Side-chain substitutions in an antibody against a UPF0058 family protein

The target was a UPF0058 family protein from Halomarina, or possibly one domain of it. The antibody Fv studied here was modelled against a site made of helical surface and adjoining loop. All structures and binding effects were computed, not measured.

Target sequence: MRKRELVHVHALLARIRWYADDRGDLPADALDEYDALGVAPTAVYRSKQAHEEAVITLTESLASAVEDTEPTDERSPSHDDQAASAQGD

Starting design: VH: QVQLVQSGAEVKKPGASVKLSCKASGYTSLGYEMHWVRQAPGQSLEWLGWIELLEGHKQYSQKFQDRVTITRDTSARTSYMELSSLRSGDTAVYFCARIPPGSYEGGFAYWGKGTLVTVSS VL: DIQMTQSPDSLAVSLGERATINCKSSQSLFHSLLGVNFLAWYQQKPGQPPKVLIYWASRRASGVPDRFSASGSGTDFTLTISSLQAADVAVYYCHQGYSDPNTFGQGTKVEIK

Modelled complex:
Amino acid sequence: MRKRELVHVHALLARIRWYADDRGDLPADALDEYDALGVAPTAVYRSKQAHEEAVITLTESLASAVEDTEPTDERSPSHDDQAASAQGD
Amino acid sequence: QVQLVQSGAEVKKPGASVKLSCKASGYTSLGYEMHWVRQAPGQSLEWLGWIELLEGHKQYSQKFQDRVTITRDTSARTSYMELSSLRSGDTAVYFCARIPPGSYEGGFAYWGKGTLVTVSS
Amino acid sequence: DIQMTQSPDSLAVSLGERATINCKSSQSLFHSLLGVNFLAWYQQKPGQPPKVLIYWASRRASGVPDRFSASGSGTDFTLTISSLQAADVAVYYCHQGYSDPNTFGQGTKVEIK
Repeated sequence: MRKRELVHVHALLARIRWYADDRGDLPADALDEYDALGVAPTAVYRSKQAHEEAVITLTESLASAVEDTEPTDERSPSHDDQAASAQGD
Repeated sequence: QVQLVQSGAEVKKPGASVKLSCKASGYTSLGYEMHWVRQAPGQSLEWLGWIELLEGHKQYSQKFQDRVTITRDTSARTSYMELSSLRSGDTAVYFCARIPPGSYEGGFAYWGKGTLVTVSS
Repeated sequence: DIQMTQSPDSLAVSLGERATINCKSSQSLFHSLLGVNFLAWYQQKPGQPPKVLIYWASRRASGVPDRFSASGSGTDFTLTISSLQAADVAVYYCHQGYSDPNTFGQGTKVEIK
């Protein structure tokens, strides 16, 4: 994958993280490992390898948060969970 | 908990240099940008530049690039800002400020208390 | 450079009334890839550093009371204090982080009428 494409994937994952965080769907420490890397999606000055590590870590952190058992039925009914739209804003 | 601890007040004469420090402490990555911003008495905030402590990437305000040098000591978790050829218009409070960890790059969530630099004859 | 213009320069509001501050940027602050505006609002009291209230144009920072809200996109942004309290007397700044150099509005002083 080219670096430019990887940075776009990183930005997409950051939007998904942000959307999930706004809904209260993330445990408080879910992203600690990702945040510790210090690689923002806008940090184009970081290496391709740094963005690769950030993408993998963020993906694994988000996947782990989803794999936890679904909370009791306190979810908002405004979205279909089967379609799981992650675009926030 | 992130804290930014800045060095103490300085009094300088015109033409001198000043070197200020800002130490990041608490549970946070060194890779996020640390910004230097000043505020002259009764005036708005003015951006000087940024550095990230992990690899040393930096940017300077074009207005100040001939007089400002921003450096780091990664092991000390510290940024330094040196301003040379001081003049009375450089009298200000100098802040360091940090973008929050993670992908929440919306604003400076963490600020030092500021360092007063007074330039007087 | 992106110029940031606030209005008004000062504002006197009675306790419990609404205060509204506007900020206009000379260029769009919308980041198309991340889908956010790189606009923040800060409160500053005398002798203190600025304190972030709002980031990404509309999101309240942690610990900021609900009476603070903000909106806007592109070049036009608004900060609203729905019911002014004595603790809200301060100078307020907007800030763009979209491009270097980062720039700030000239500030709006909010006072009790």

Residues are numbered sequentially along each chain, not by an antibody scheme. Binder residues are labelled VH or VL, and unlabelled residues belong to the target. At the outset, VH lay mainly against the stretch from Asp35 to Arg46, and VL against the helix from His8 to Asp22. Each trial altered the best design so far, called the reference.

Trial 1 put phenylalanine in place of VH Gly31, alanine in place of VH Gly102 and serine in place of VH Tyr104. With these substitutions, the binder was predicted to bind far less tightly. In the reference, the backbone of VH Gly31 hydrogen-bonded to Arg46, VH Gly102 grazed Arg17 and Asp35, and VH Tyr104 packed against Trp18. The variant could not be placed reliably, and no single substitution could be blamed.

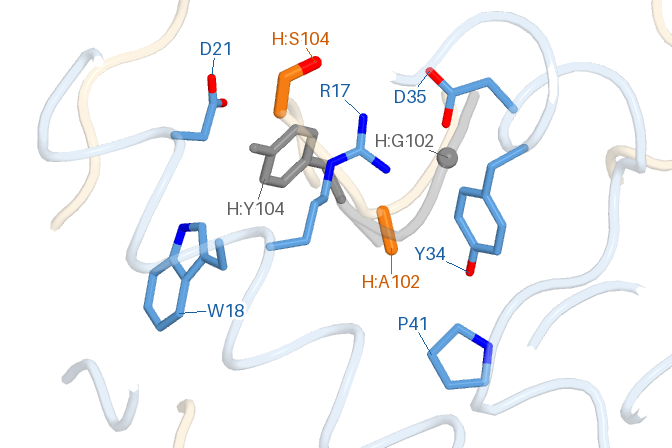
Serine in place of VH Tyr104 and alanine in place of VH Gly102, overlaid on the reference pose near Arg17, Trp18 and Asp35, with old side chains gray, new ones orange and target residues blue. These views use one predicted model apiece and draw its polar contacts as dashes; the description keeps to bonds found in a majority of the models.

Trial 2 put isoleucine in place of VH Met34, leucine in place of VH Ser103 and leucine in place of VL Gly35. As a result, predicted affinity was gained, and this variant became the reference. Neither VH position made steady contact before or after. In CDR-L1, VL Leu35 packed against Arg15, which the glycine had only brushed, and the backbone hydrogen bond to Arg15 passed from VL Leu33 to VL Leu34. Leucine can cover the aliphatic stem of an arginine, a plausible benefit, although its contribution was not isolated.

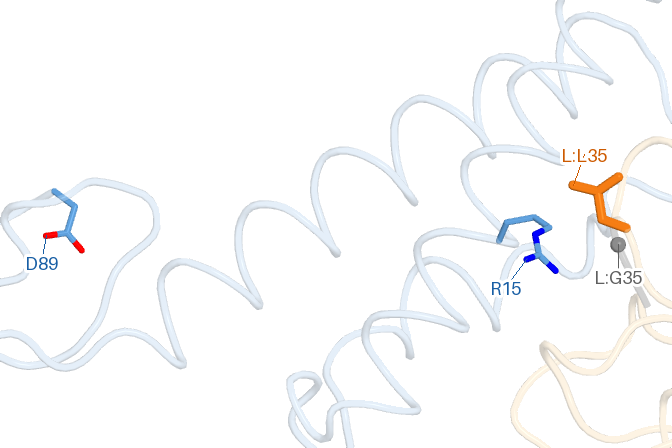
Leucine in place of VL Gly35, shown with Arg15 and Asp89.

Trial 3 put aspartate in place of VL Val36. Judged against the reference, the variant's predicted hold was neither firmer nor looser, and it was not kept. Packing against Trp18 gave way to a salt bridge with Arg15, and the pose shifted. VH Leu103 gained packing against Ala14 and Arg15, while VH Gly102 and VH Tyr104 lost hydrogen bonds to Trp18 and Tyr34, respectively. The gains and losses apparently cancelled.

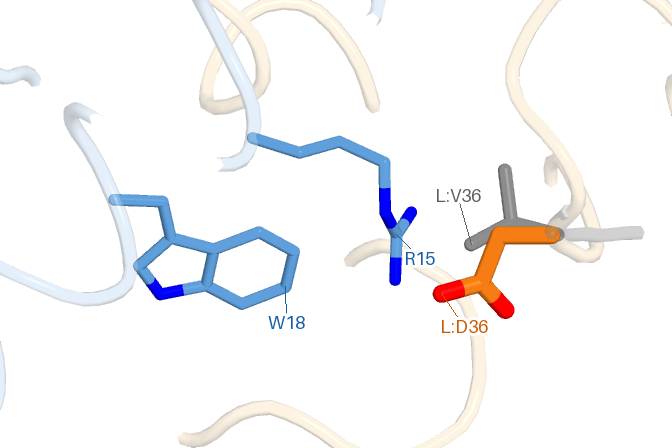
Aspartate in place of VL Val36, shown with Arg15 and Trp18.

Trial 4 put leucine in place of VH Glu55, glutamate in place of VH Tyr104 and histidine in place of VL Phe38. Should the binder carry all three, its affinity would be expected to fall steeply. The original residues had supplied, respectively, a salt bridge to Arg46, packing against Ala14, Trp18, Ala40 and Pro41, and packing against Thr42. No dependable pose emerged. Removing a charge pair and putting a charge among nonpolar groups were both possible causes.

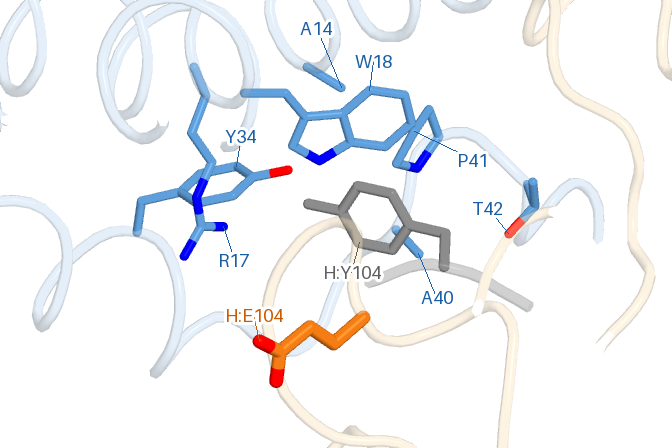
Glutamate in place of VH Tyr104, overlaid on the reference pose near Ala14, Trp18, Tyr34 and Pro41.

Trial 5 put glycine in place of VH Ser29, histidine in place of VH Gly102 and isoleucine in place of VL Val36. In predicted binding, the variant was severely impaired. The serine had hydrogen-bonded to the backbone of Ala36 and Gly38, which glycine, lacking a hydroxyl, did not reproduce. VH His102 lost the backbone hydrogen bond to Trp18, and VL Ile36 only skimmed the ring that valine had packed against. Any of these losses could have mattered.

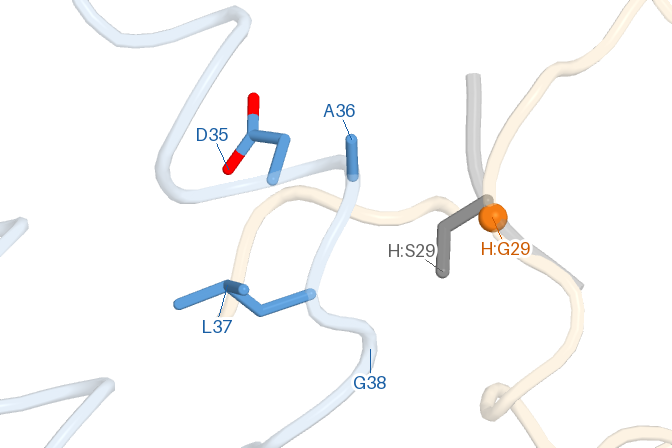
Glycine in place of VH Ser29, shown with Asp35, Ala36, Leu37 and Gly38.

Trial 6 put tyrosine in place of VL Phe38. In terms of modelled binding, this made the binder inferior to the reference. Phenylalanine had packed against Thr42, whereas tyrosine scarcely reached it. The pose shifted, and VH Tyr104 gave up Ala14, Tyr34 and Ala40 while gaining a hydrogen bond to Asp21. The added hydroxyl may have been hard to accommodate without disturbing CDR-H3.

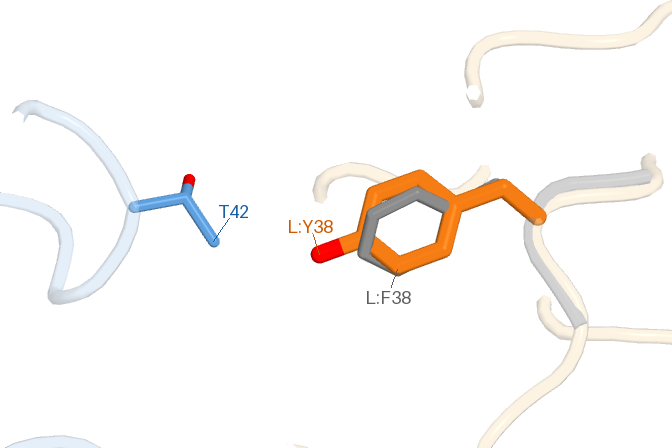
Tyrosine in place of VL Phe38, shown with Thr42.

Trial 7 put tryptophan in place of VH Gly102. With this substitution, the binder appeared in the model to bind less tightly. The glycine's backbone hydrogen bond to Trp18 disappeared, the pose moved, and the indole packed against Ala83 near the target's C terminus. So large a side chain probably did not fit where CDR-H3 approached the helix.

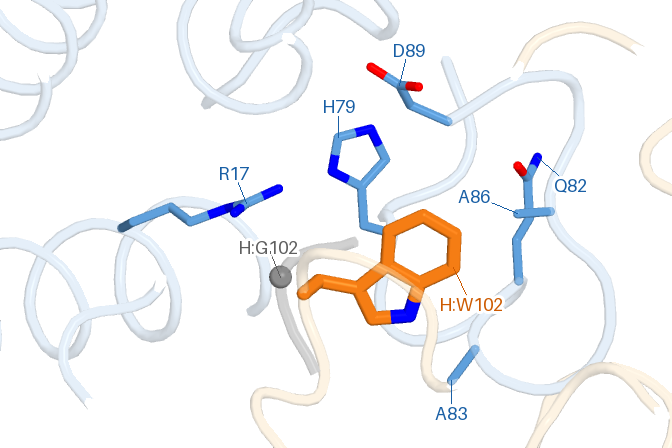
Tryptophan in place of VH Gly102, with the old binder overlaid on the new pose near Arg17, Gln82 and Ala83.

Trial 8 put glutamate in place of VL Arg59. As a result, much of the predicted affinity was lost. This CDR-L2 arginine had formed a salt bridge with Asp22, and the variant had no reliable pose. Reversing the charge presumably turned attraction into repulsion, with Asp21 adding further negative charge nearby.

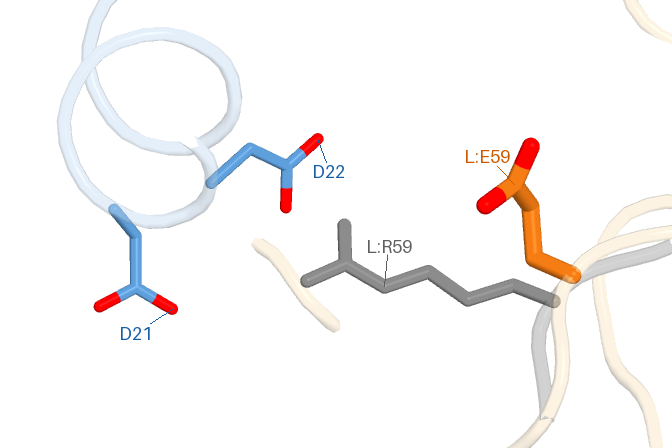
Glutamate in place of VL Arg59, overlaid on the reference pose near Asp21 and Asp22.

Trial 9 put threonine in place of VH Gly31, leucine in place of VH Gly102 and glutamate in place of VL Leu35. Judged against the reference, the predicted hold was far looser. The glycines had made backbone hydrogen bonds to Arg46 and Trp18, and the leucine had packed against Arg15. Glutamate might in principle pair with that arginine, but the variant could not be positioned with confidence. As in trial 1, both glycines had been given side chains, so crowding was a possible cause.

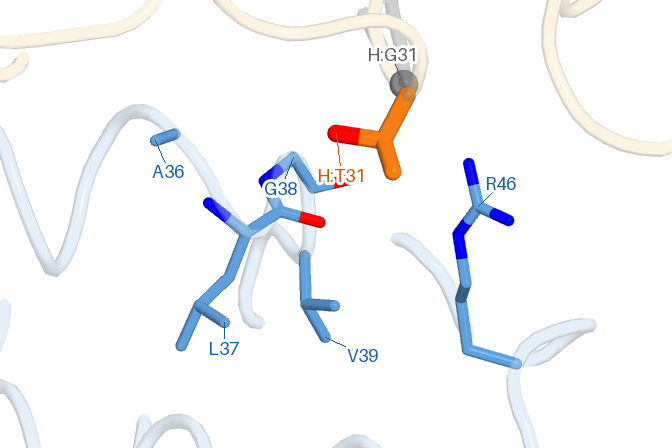
Threonine in place of VH Gly31, overlaid on the reference pose near Ala36, Gly38 and Arg46.

Trial 10 put proline in place of VH Glu33. Should the binder carry this proline, its affinity would be expected to rise, and the variant became the reference. The glutamate had hydrogen-bonded to Tyr45, whereas proline made only glancing contact, and VH Ser29 also lost its packing against Ala36. The contacts therefore did not explain the gain. Proline restricts backbone motion and may have steadied CDR-H1.

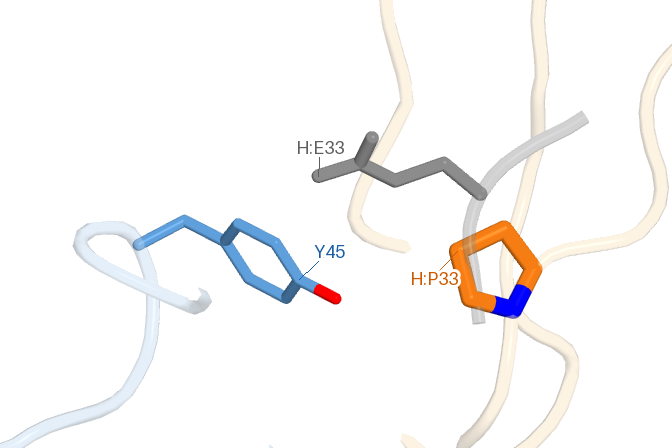
Proline in place of VH Glu33, shown with Tyr45.

Trial 11 put asparagine in place of VH Glu55, leucine in place of VH Gly102 and proline in place of VL Ser62. Predicted binding was greatly impaired. VH Leu102 kept the backbone hydrogen bond to Trp18 and added packing against Arg17 and Trp18, while VL position 62 remained without steady contact. The neutral asparagine, however, lost the salt bridge to Arg46, which also lost its hydrogen bond with VH Gly31 and its packing with VH Glu52. This loosening around Arg46 was a plausible cause, though not an isolated one.

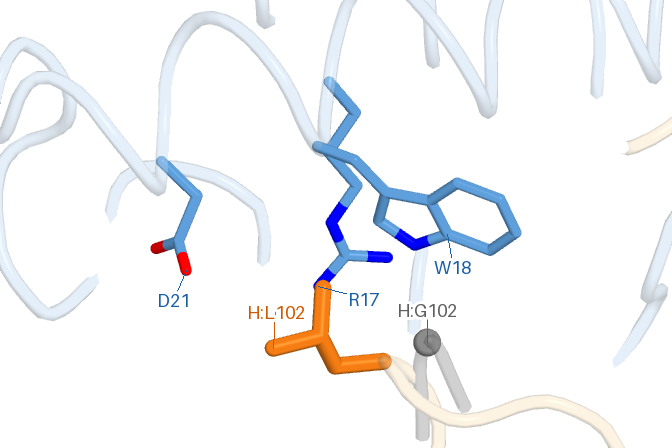
Leucine in place of VH Gly102, shown with Arg17, Trp18 and Asp21.

Trial 12 put lysine in place of VL Arg60. In terms of predicted binding, this left the binder on par with the reference, which was retained. Neither side chain made lasting contact with the target, and the positive charge was preserved.

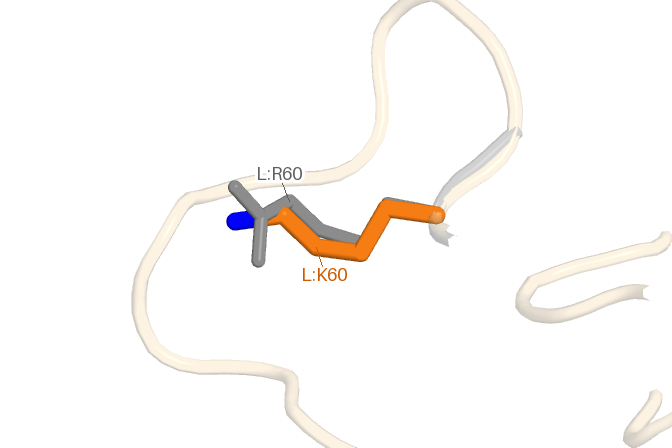
Lysine in place of VL Arg60, with no target residue close enough to be drawn.

Trial 13 put alanine in place of VH Pro33. With alanine, the binder was predicted to bind less tightly, and the light contact with Tyr45 vanished. Since proline had outperformed both glutamate and alanine, its advantage probably came from the ring itself, through rigidity or shape, and not merely from removal of a charge.

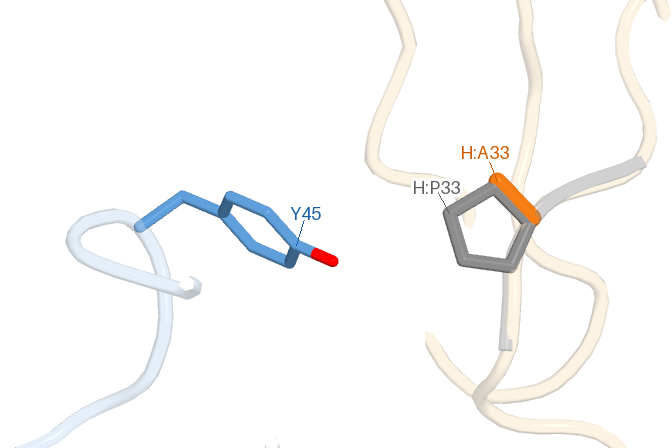
Alanine in place of VH Pro33, shown with Tyr45.

Trial 14 put methionine in place of VL Trp56. As a result, predicted affinity was neither gained nor lost, and the tryptophan stayed. Both side chains packed against Trp18, suggesting that this CDR-L2 position could be served by a sizeable nonpolar group without an aromatic ring.

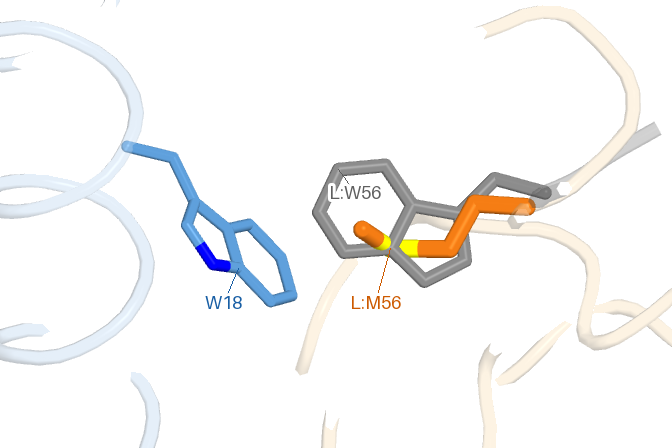
Methionine in place of VL Trp56, shown with Trp18.

Trial 15 put threonine in place of VL Ser62. Judged against the reference, the modelled hold was about as firm, and the serine was retained. Serine had made no steady contact, and threonine merely brushed Ala83, Ala84 and Gln87. Such marginal contact with the target's tail seemed to add little.

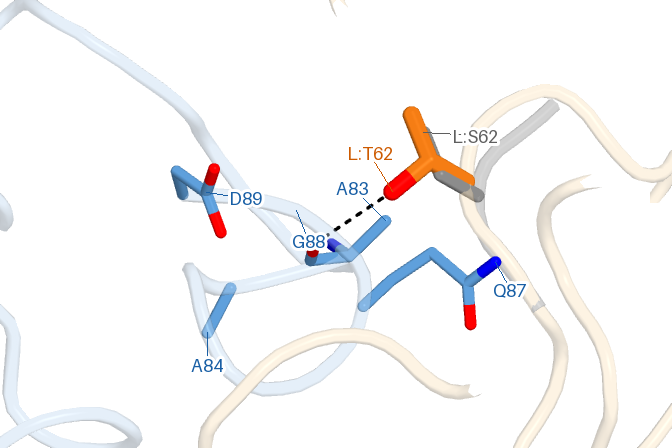
Threonine in place of VL Ser62, shown with Ala83, Ala84 and Gln87.

Trial 16 put proline in place of VH Tyr104. Should the binder carry this substitution, its affinity would be expected to rise, and the variant became the reference. Tyrosine had packed against Ala14, Trp18, Ala40 and Pro41 and hydrogen-bonded to Tyr34. Proline kept only the packing against Trp18 and Pro41, and VL Val36 lost its own against Trp18. Meanwhile, VH Ser29 moved its hydrogen bonding from the backbone of Asp35 back to Ala36 and Gly38. A compact, rigid ring may have let the binder seat better, outweighing the contacts surrendered.

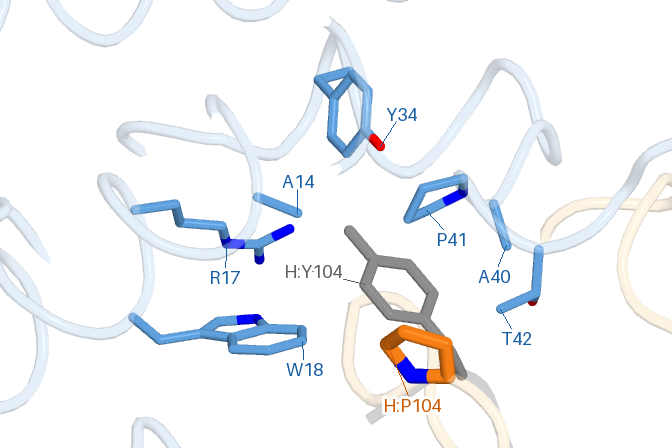
Proline in place of VH Tyr104, shown with Ala14, Trp18, Tyr34 and Pro41.

Trial 17 put isoleucine in place of VL Phe38. Predicted binding was essentially unchanged, and phenylalanine was kept. Isoleucine lost the contact with Thr42, but VL Leu34 took it up, leaving Ala11, and VL Leu33 gained packing against Val7. The cost of tyrosine in trial 6 thus probably reflected its added size or polarity more than the loss of this position's contact with Thr42.

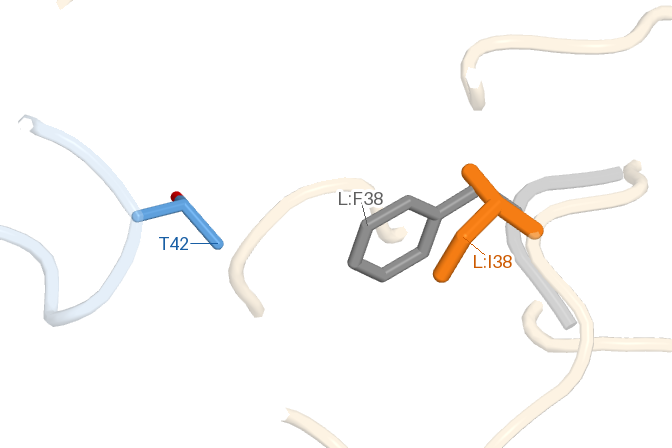
Isoleucine in place of VL Phe38, shown with Thr42.

Trial 18 put glutamine in place of VH Ser29, threonine in place of VL Leu34 and isoleucine in place of VL Leu35. In terms of predicted binding, these made the binder far inferior to the reference. Glutamine packed against Asp35 and Ala36 but lacked the serine's hydrogen bonds. The smaller threonine touched Ala11 and Thr42 but no longer Trp18 or Pro41, and VH Glu105 lost its hydrogen bond to Thr42. Isoleucine stayed against Arg15, adding a backbone hydrogen bond to it and packing against Leu12. The losses apparently dominated, though they could not be separated.

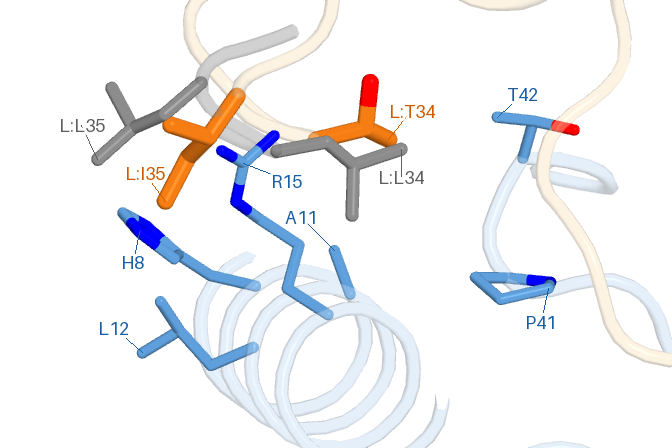
Threonine in place of VL Leu34 and isoleucine in place of VL Leu35, with the old binder overlaid on the new pose near Ala11, Arg15, Pro41 and Thr42.

The best design overall came from trial 16 and carried VH Pro33, VH Ile34, VH Leu103, VH Pro104 and VL Leu35. It was predicted to bind far better than the starting design, with a confidently modelled interface.

Final design: VH: QVQLVQSGAEVKKPGASVKLSCKASGYTSLGYPIHWVRQAPGQSLEWLGWIELLEGHKQYSQKFQDRVTITRDTSARTSYMELSSLRSGDTAVYFCARIPPGLPEGGFAYWGKGTLVTVSS VL: DIQMTQSPDSLAVSLGERATINCKSSQSLFHSLLLVNFLAWYQQKPGQPPKVLIYWASRRASGVPDRFSASGSGTDFTLTISSLQAADVAVYYCHQGYSDPNTFGQGTKVEIK

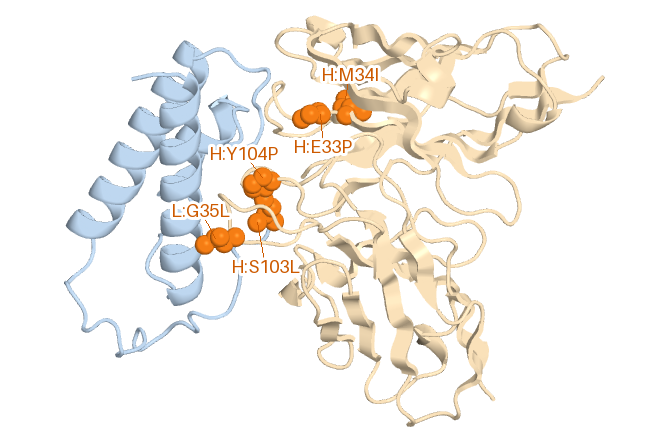
The whole final complex, with the target pale blue, the binder pale orange and the side chains that differ from the start as orange spheres.

For this target, the predictions favored nonpolar packing flanked by complementary charges. VL Leu33, VL Leu34 and VL Leu35 covered the helix around Ala11 and Arg15, while VL Leu34, VH Pro104 and tryptophan or methionine at VL position 56 met Trp18. On one flank, Asp22 called for a positive partner, VL Arg59. On the other, Arg46 paired with VH Glu52 and VH Glu55, and VH Trp50 and VH His57 packed against Tyr45. The small hydroxyl side chain of VH Ser29 suited the backbone of Ala36 and Gly38. Proline was preferred at VH positions 33 and 104, and phenylalanine or isoleucine at VL position 38.

The predictions argued most directly against glutamate at VL position 59, tryptophan at VH position 102 and tyrosine at VL position 38. Every variant that replaced VH Ser29, VH Gly31, VH Glu55 or VL Leu34, or that gave VH Gly102 another side chain, also fared worse, although apart from the tryptophan these substitutions were tested only in combination. Added contacts alone did not guarantee tighter predicted binding.